Reading the interface of a minibinder against HPr

The starting design is an 81-residue minibinder that lays its first two helices, and the loop between them, against a largely helical face of its target, an HPr family phosphocarrier protein from Bacillales.

Target sequence: MLSHTETMVRIVQEANEFQSSIVLKYNNKFIDAKSLLGLYTTMSDSEEYELHVNGTDAAEATKAMVQVFEKYGLRVKVAAS

Starting binder sequence: SPAMKEIIDFFKENPELLTDNLVKDLVFNAPGITDEQKKRYFKALKELMKQGRRKDVIEILDAANDGEDVEELIKEAEASN

Modelled complex:
């Protein structure tokens, strides 16, 4: 069983593999997926987040982030931009 | 801060999961220190990470979060280069 902290660490580790900006949007708030403290204090496992990825490796980063969210039972949808 | 304490406690039990990017995140989101101090502290802690001294980095972060003066520990890290 993974704690909330371990889940957030794993998300941040994956996000940091990519050059792209990776941002989660929830209720008009934006969370930098590369910020452990930001994720830890803001994310809950009961919400669906919009994934916003921008950069030269955005396609790869998006795929990896969806996979890591699914692995840890978190809900995310890819933003349409 | 309680959130920071939980994160630090996680790394005490899982020091191998601490990375340079996570150290940067923890230092740069710490309240009560100047931007200049953040840059200096991160540089010093990054050098300890390079030396494989993750437990020492965690100890410094823990002390700082408890409100202790870590200046001498930072100076020691800077001098070890």
């Amino acid at each position: 069983m993974l704690s909330h902290t371990e889940t957030m660490v794993r998300i941040v580790q994956e996000a940091n593999e990519f050059q792209s900006s990776i941002v989660l949007k929830y209720n008009n708030k934006f969370i930098d997926a590369k910020s452990l403290l930001g994720l830890y204090t803001t994310m809950s496992d009961s919400e669906e987040y919009e994934l916003h990825v921008n950069g030269t490796d955005a396609a790869e980063a998006t795929k990896a982030m969806v996979q890591v969210f699914e692995k840890y039972g978190l809900r995310v949808k890819v933003a349409a931009s | 801060s309680p959130a920071m304490k939980e994160i630090i406690d996680f790394f005490k039990e899982n020091p191998e999961l601490l990375t340079d990017n996570l150290v940067k995140d923890l230092v740069f989101n710490a309240p009560g220190i100047t931007d200049e101090q953040k840059k200096r502290y991160f540089k010093a802690l990054k050098e300890l990470m390079k030396q494989g001294r993750r437990k020492d980095v965690i100890e410094i972060l823990d002390a700082a979060n408890d409100g202790e003066d870590v200046e001498e520990l930072i100076k020691e890290a800077e001098a070890s280069n």

The binder's first helix lies along target T5, E6, V9, L36, L37 and Y40. Its loop reaches target R10 and Q13, and its second helix meets target V12, N16 and the stretch from S35 to L37. All structures and outcomes here are computed predictions, with no binding measurements behind them. Each variant mutates the incumbent, the best design so far, and is compared with it.

1. What does I7->Q + N29->Q do? Binder I7 rests on target L36, L37 and Y40, and binder N29 touches L37. Result: The pair is predicted to be severely damaging, and no reliable bound arrangement emerges. A polar amide probably suits the hydrophobic patch under position 7 poorly, though either mutation could be responsible.

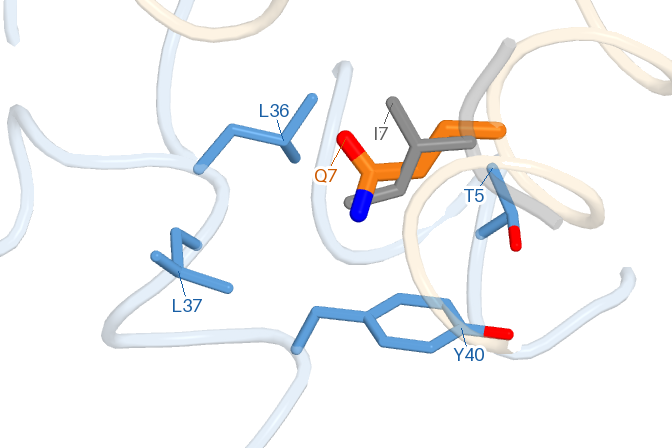
I7->Q near target L36, L37 and Y40, with the old side chain gray, the new one orange and target residues blue. These views use one predicted model apiece and draw its polar contacts as dashes; the text follows the consensus of the predictions, so the two can differ.

2. How does L17->M + D25->E fare? In the binder's loop, L17 touches target R10 and makes a backbone hydrogen bond to Q13. Binder D25 hydrogen-bonds to target S35 and the backbone of L36 and L37. Result: Predicted affinity is higher, and this variant becomes the incumbent. With those bonds intact, M17 adds contact with target V9, E25 lies against L36 and L37, and binder M4 now meets L37. Longer side chains plausibly fill the interface better, but their shares of the gain cannot be separated.

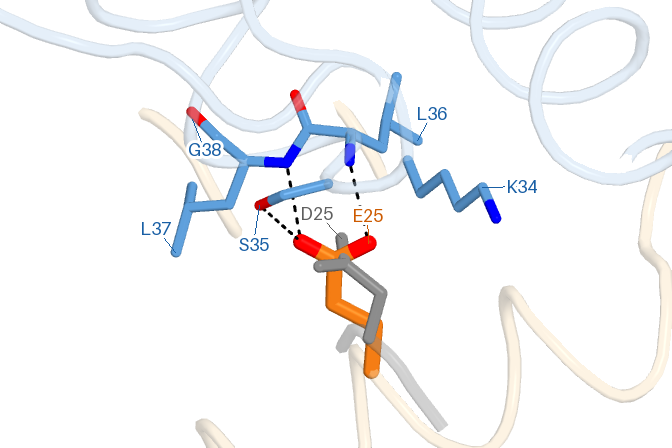
D25->E beside target S35, L36 and L37.

3. What follows from E25->W? Binder E25 both touches and hydrogen-bonds to target S35, L36 and L37. Result: Predicted affinity is far lower, with no trustworthy placement of the binder. The bulky indole cannot accept hydrogen bonds as a carboxylate does, and may also crowd the site.

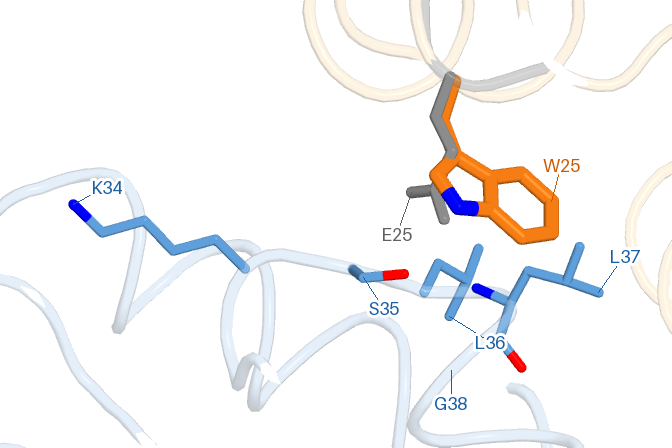
E25->W overlaid on the incumbent's pose, near target S35, L36 and L37.

4. What about L22->I, which moves a branch in the side chain? L22, on the binder's second helix, leans on target L36. Result: The mutation is predicted to be advantageous and is carried forward. I22 touches the same leucine, so the contacts offer no explanation; its shape may simply fit better.

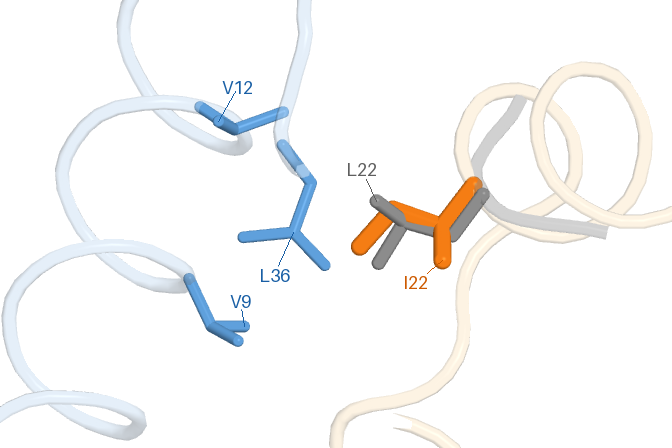
L22->I among target V9, V12 and L36.

5. How does the site respond to E25->H? The binder's glutamate hydrogen-bonds to target S35 and the backbone of L36 and L37. Result: This variant has lower predicted affinity. H25 keeps the backbone bonds but loses the one to S35, and binder I22 parts from L36. A neutral ring seems only a partial substitute for the carboxylate.

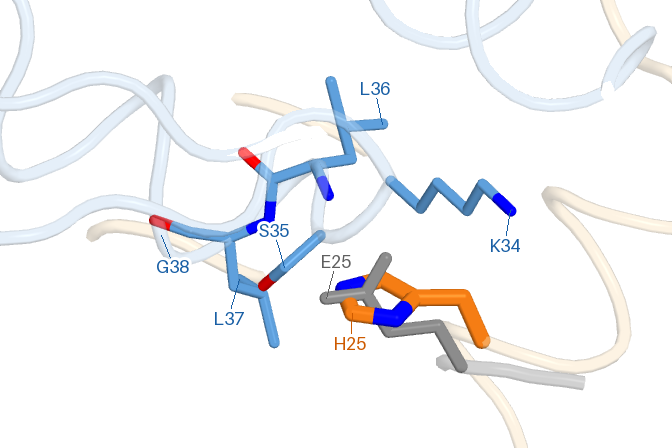
E25->H beside target S35, L36 and L37.

6. Does A3->S make a difference? A3, early in the binder's first helix, touches target Y40. Result: It is predicted to be tolerated, with little change, and the incumbent stays. S3 also touches Y40, suggesting that either small side chain fits at this edge.

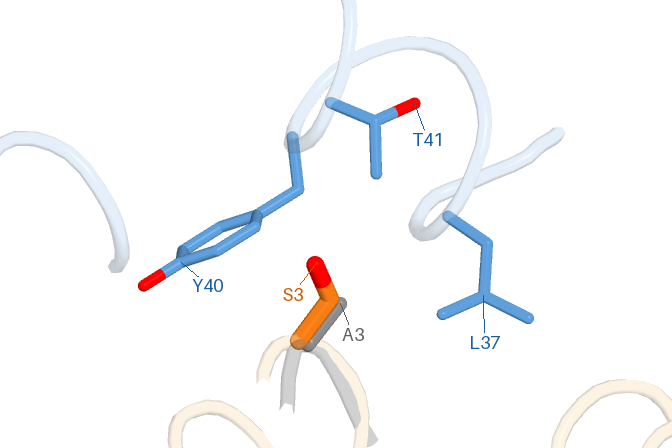
A3->S near target L37, Y40 and T41.

7. What happens with I7->T? The binder's isoleucine spans target L36, L37 and Y40. Result: The change is predicted to be damaging. T7 reaches only L36, although binder L26 picks up L37. Shorter and more polar, threonine probably covers too little of the hydrophobic patch.

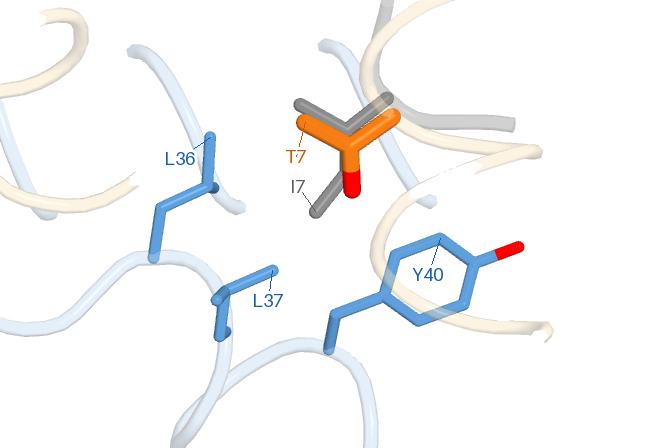
I7->T facing target L36, L37 and Y40.

8. What is the effect of M17->F? In the incumbent, binder M17 lies along target E6, V9 and R10, with its backbone bonded to Q13. Result: Predicted affinity is lower. F17 keeps all these partners, and binder F10 even gains target L2, so the contacts do not account for the drop. A rigid ring may adapt less well than flexible methionine.

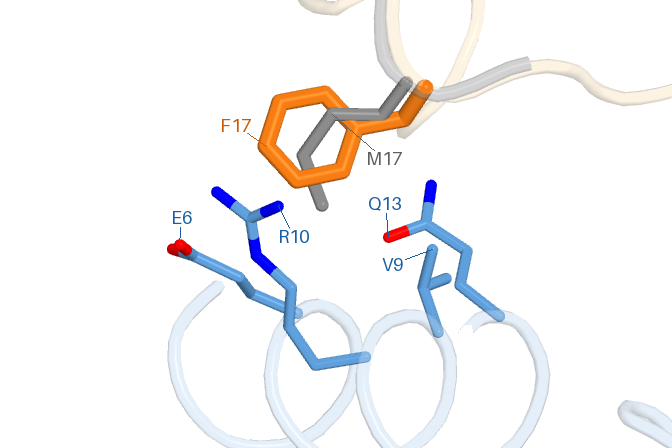
M17->F beside target E6, V9, R10 and Q13.

9. And M17->A, at the same methionine lying on target E6, V9 and R10? Result: This mutation is predicted to be damaging. The backbone bond to target Q13 survives, but the side-chain packing disappears, and binder I7 loses L37. Position 17 appears to contribute through its side chain as well as its backbone.

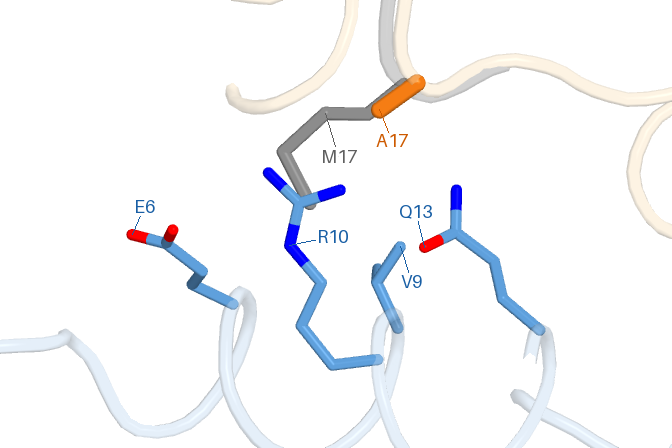
M17->A beside target E6, V9, R10 and Q13.

10. Where does E25->F lead? Binder E25 offers its carboxylate to target S35 and the backbone of L36 and L37. Result: Predicted affinity falls steeply, and no dependable complex is modelled. Despite the neighbouring leucines, this spot seems to need a hydrogen-bond acceptor, which phenylalanine's ring lacks.

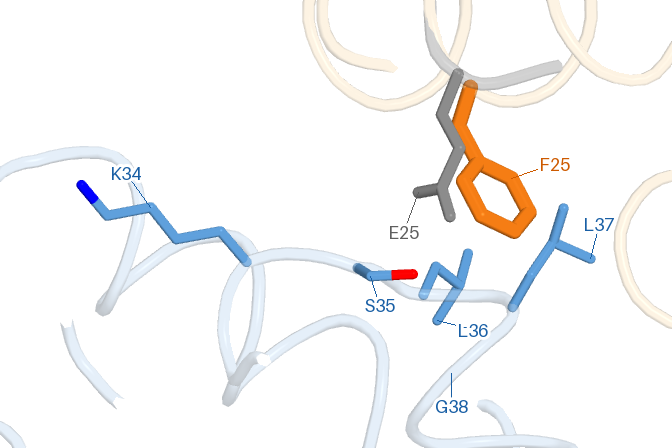
E25->F overlaid on the incumbent's pose, near target S35, L36 and L37.

11. What comes of E6->D + F10->H? Binder E6 touches and hydrogen-bonds to target Y40, while binder F10 covers target T5, E6 and V9. Result: Together they are predicted to be damaging. D6 preserves the interactions with Y40, whereas H10 loses V9. That points toward the smaller, more polar ring as the cause, without isolating it.

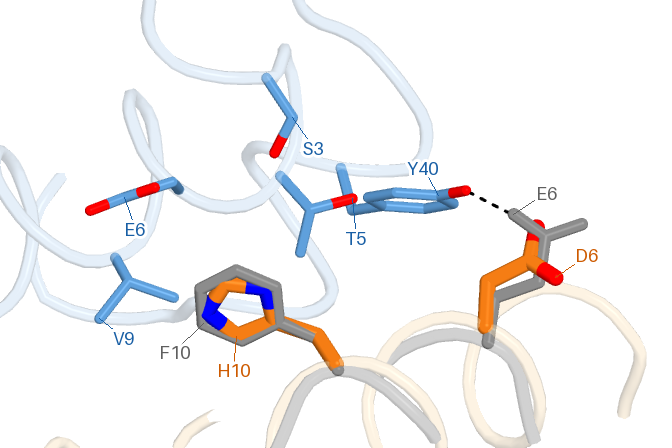
F10->H + E6->D near target T5, E6, V9 and Y40.

12. How does I7->W play out? Binder I7 sits against target L36, L37 and Y40. Result: Predicted affinity is much lower. W7 keeps L36 and Y40 and reaches target T5, M8 and V9, but gives up L37. Binder M4 also loses L37, and binder N21 loses target N16. The large ring probably shifts the binder out of its fit, so touching more residues need not help.

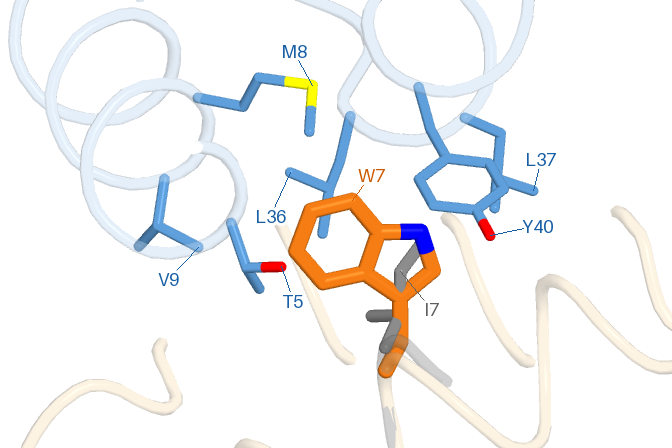
I7->W among target T5, M8, V9, L36, L37 and Y40.

13. What should we expect from I7->L + E25->N? Binder I7 contacts target L36, L37 and Y40, and E25 hydrogen-bonds along S35 to L37. Result: The combination is predicted to be damaging. L7 keeps the same partners, but N25 bonds to the backbone of target K34 and L36, losing the bonds to S35 and L37. Binder M4 and N29 leave L37, and F10 leaves V9. The altered bonding is a plausible cause, though leucine may contribute.

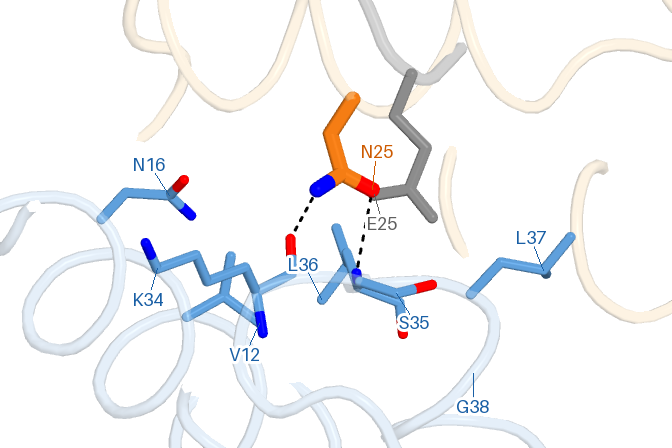
E25->N near target K34, S35, L36 and L37.

14. What does F11->V bring? Binder F11 bridges target V9 and L36. Result: It is predicted to be highly damaging, leaving the binder's position uncertain. Valine is hydrophobic too, but is probably too short to fill the space between these residues.

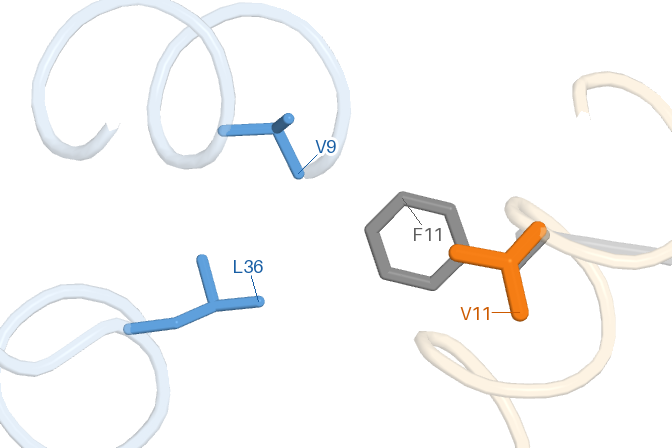
F11->V with target V9 and L36.

15. How does M4->H + F10->A compare? Binder M4 touches target L37, and F10 lies over target T5, E6 and V9. Result: Predicted affinity drops sharply. H4 still meets L37, while A10 retains only T5. The missing ring is the likelier cause, although this pair alone cannot establish that.

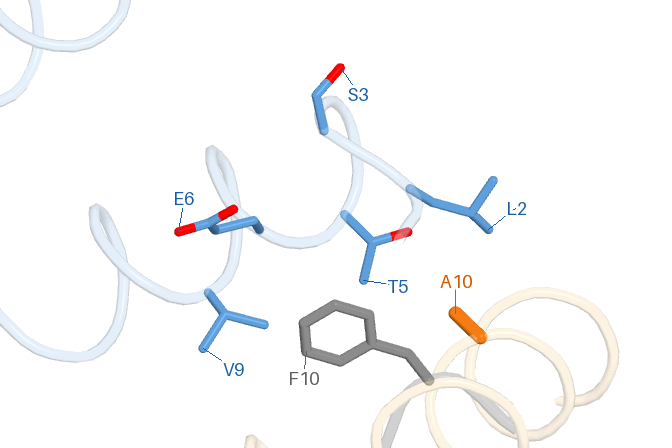
F10->A near target T5, E6 and V9.

16. What happens under M4->F + E6->A? Binder M4 contacts target L37, and binder E6 hydrogen-bonds to target Y40. Result: The pair is predicted to be tolerated, about level with the incumbent, which remains. F4 only grazes L37, and A6 touches Y40 without the hydrogen bond. That bond looks dispensable, unless the mutations offset each other.

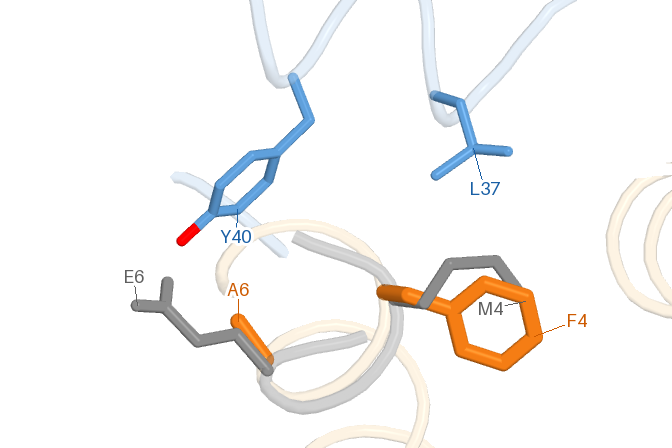
E6->A + M4->F near target L37 and Y40.

17. What does F10->A do by itself? The binder's ring covers target T5, E6 and V9. Result: Alone, it is predicted to be severely damaging. A10 keeps only T5. Binder I22 gains V9, but A3 loses Y40 and M17 loses its backbone bond to Q13. The ring appears to steady the wider interface, and its removal is enough to explain variant 15.

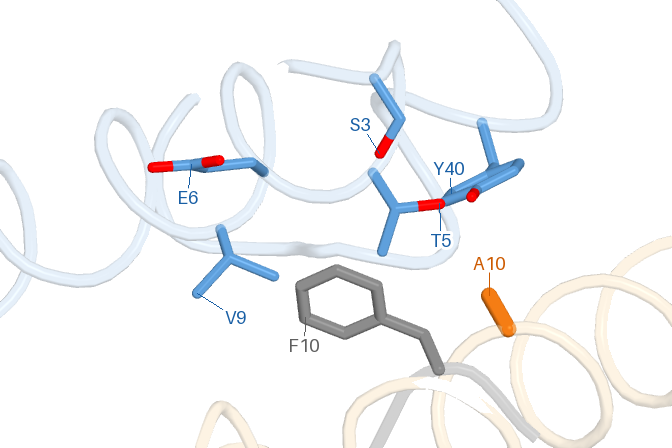
F10->A with target T5, E6, V9 and Y40.

18. What about N21->D? N21, on the binder's second helix, touches target N16. Result: Predicted affinity is higher, and this variant becomes the incumbent. D21 has the same partner, so the contacts leave the gain unexplained. The new negative charge might help electrostatically or stabilize the start of its helix.

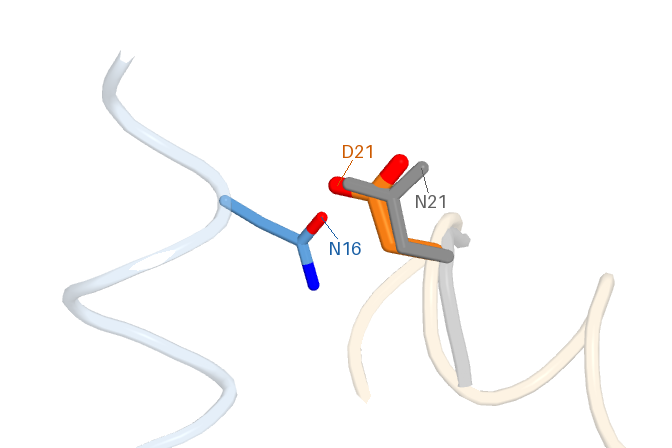
N21->D beside target N16.

The best design overall is variant 18, carrying L17->M + N21->D + L22->I + D25->E. Its predicted affinity is far higher than the starting design's, and its interface is modelled with confidence.

Final binder sequence: SPAMKEIIDFFKENPEMLTDDIVKELVFNAPGITDEQKKRYFKALKELMKQGRRKDVIEILDAANDGEDVEELIKEAEASN

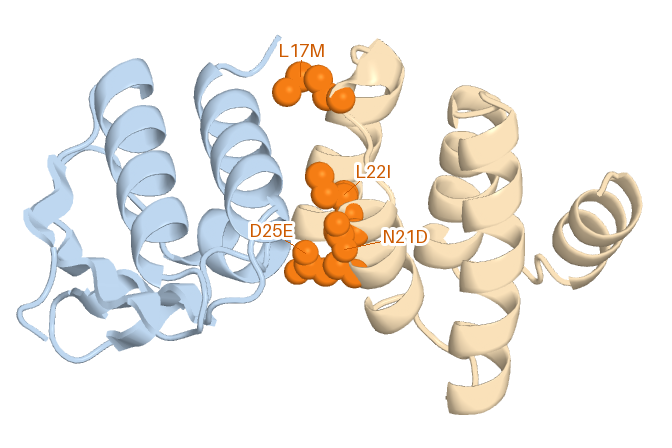
The final complex, with the target pale blue, the binder pale orange and the side chains that differ from the start as orange spheres.

What, then, does this target want? The predictions favor well-fitted hydrophobic side chains over target V9, L36, L37 and Y40: a medium-sized branched residue such as isoleucine at binder position 7, phenylalanines at 10 and 11, and isoleucine at 22. Flexible methionine suits binder position 17, along target E6, V9 and R10. They also favor carboxylates at two binder positions, glutamate at 25 to bond with target S35 and the backbone of L36 and L37, and aspartate at 21 beside target N16. Binder positions 3, 4 and 6 look more forgiving. The predictions argue against rings at 25, tryptophan or threonine at 7, phenylalanine at 17, and shrinking the side chains at 10, 11 or 17.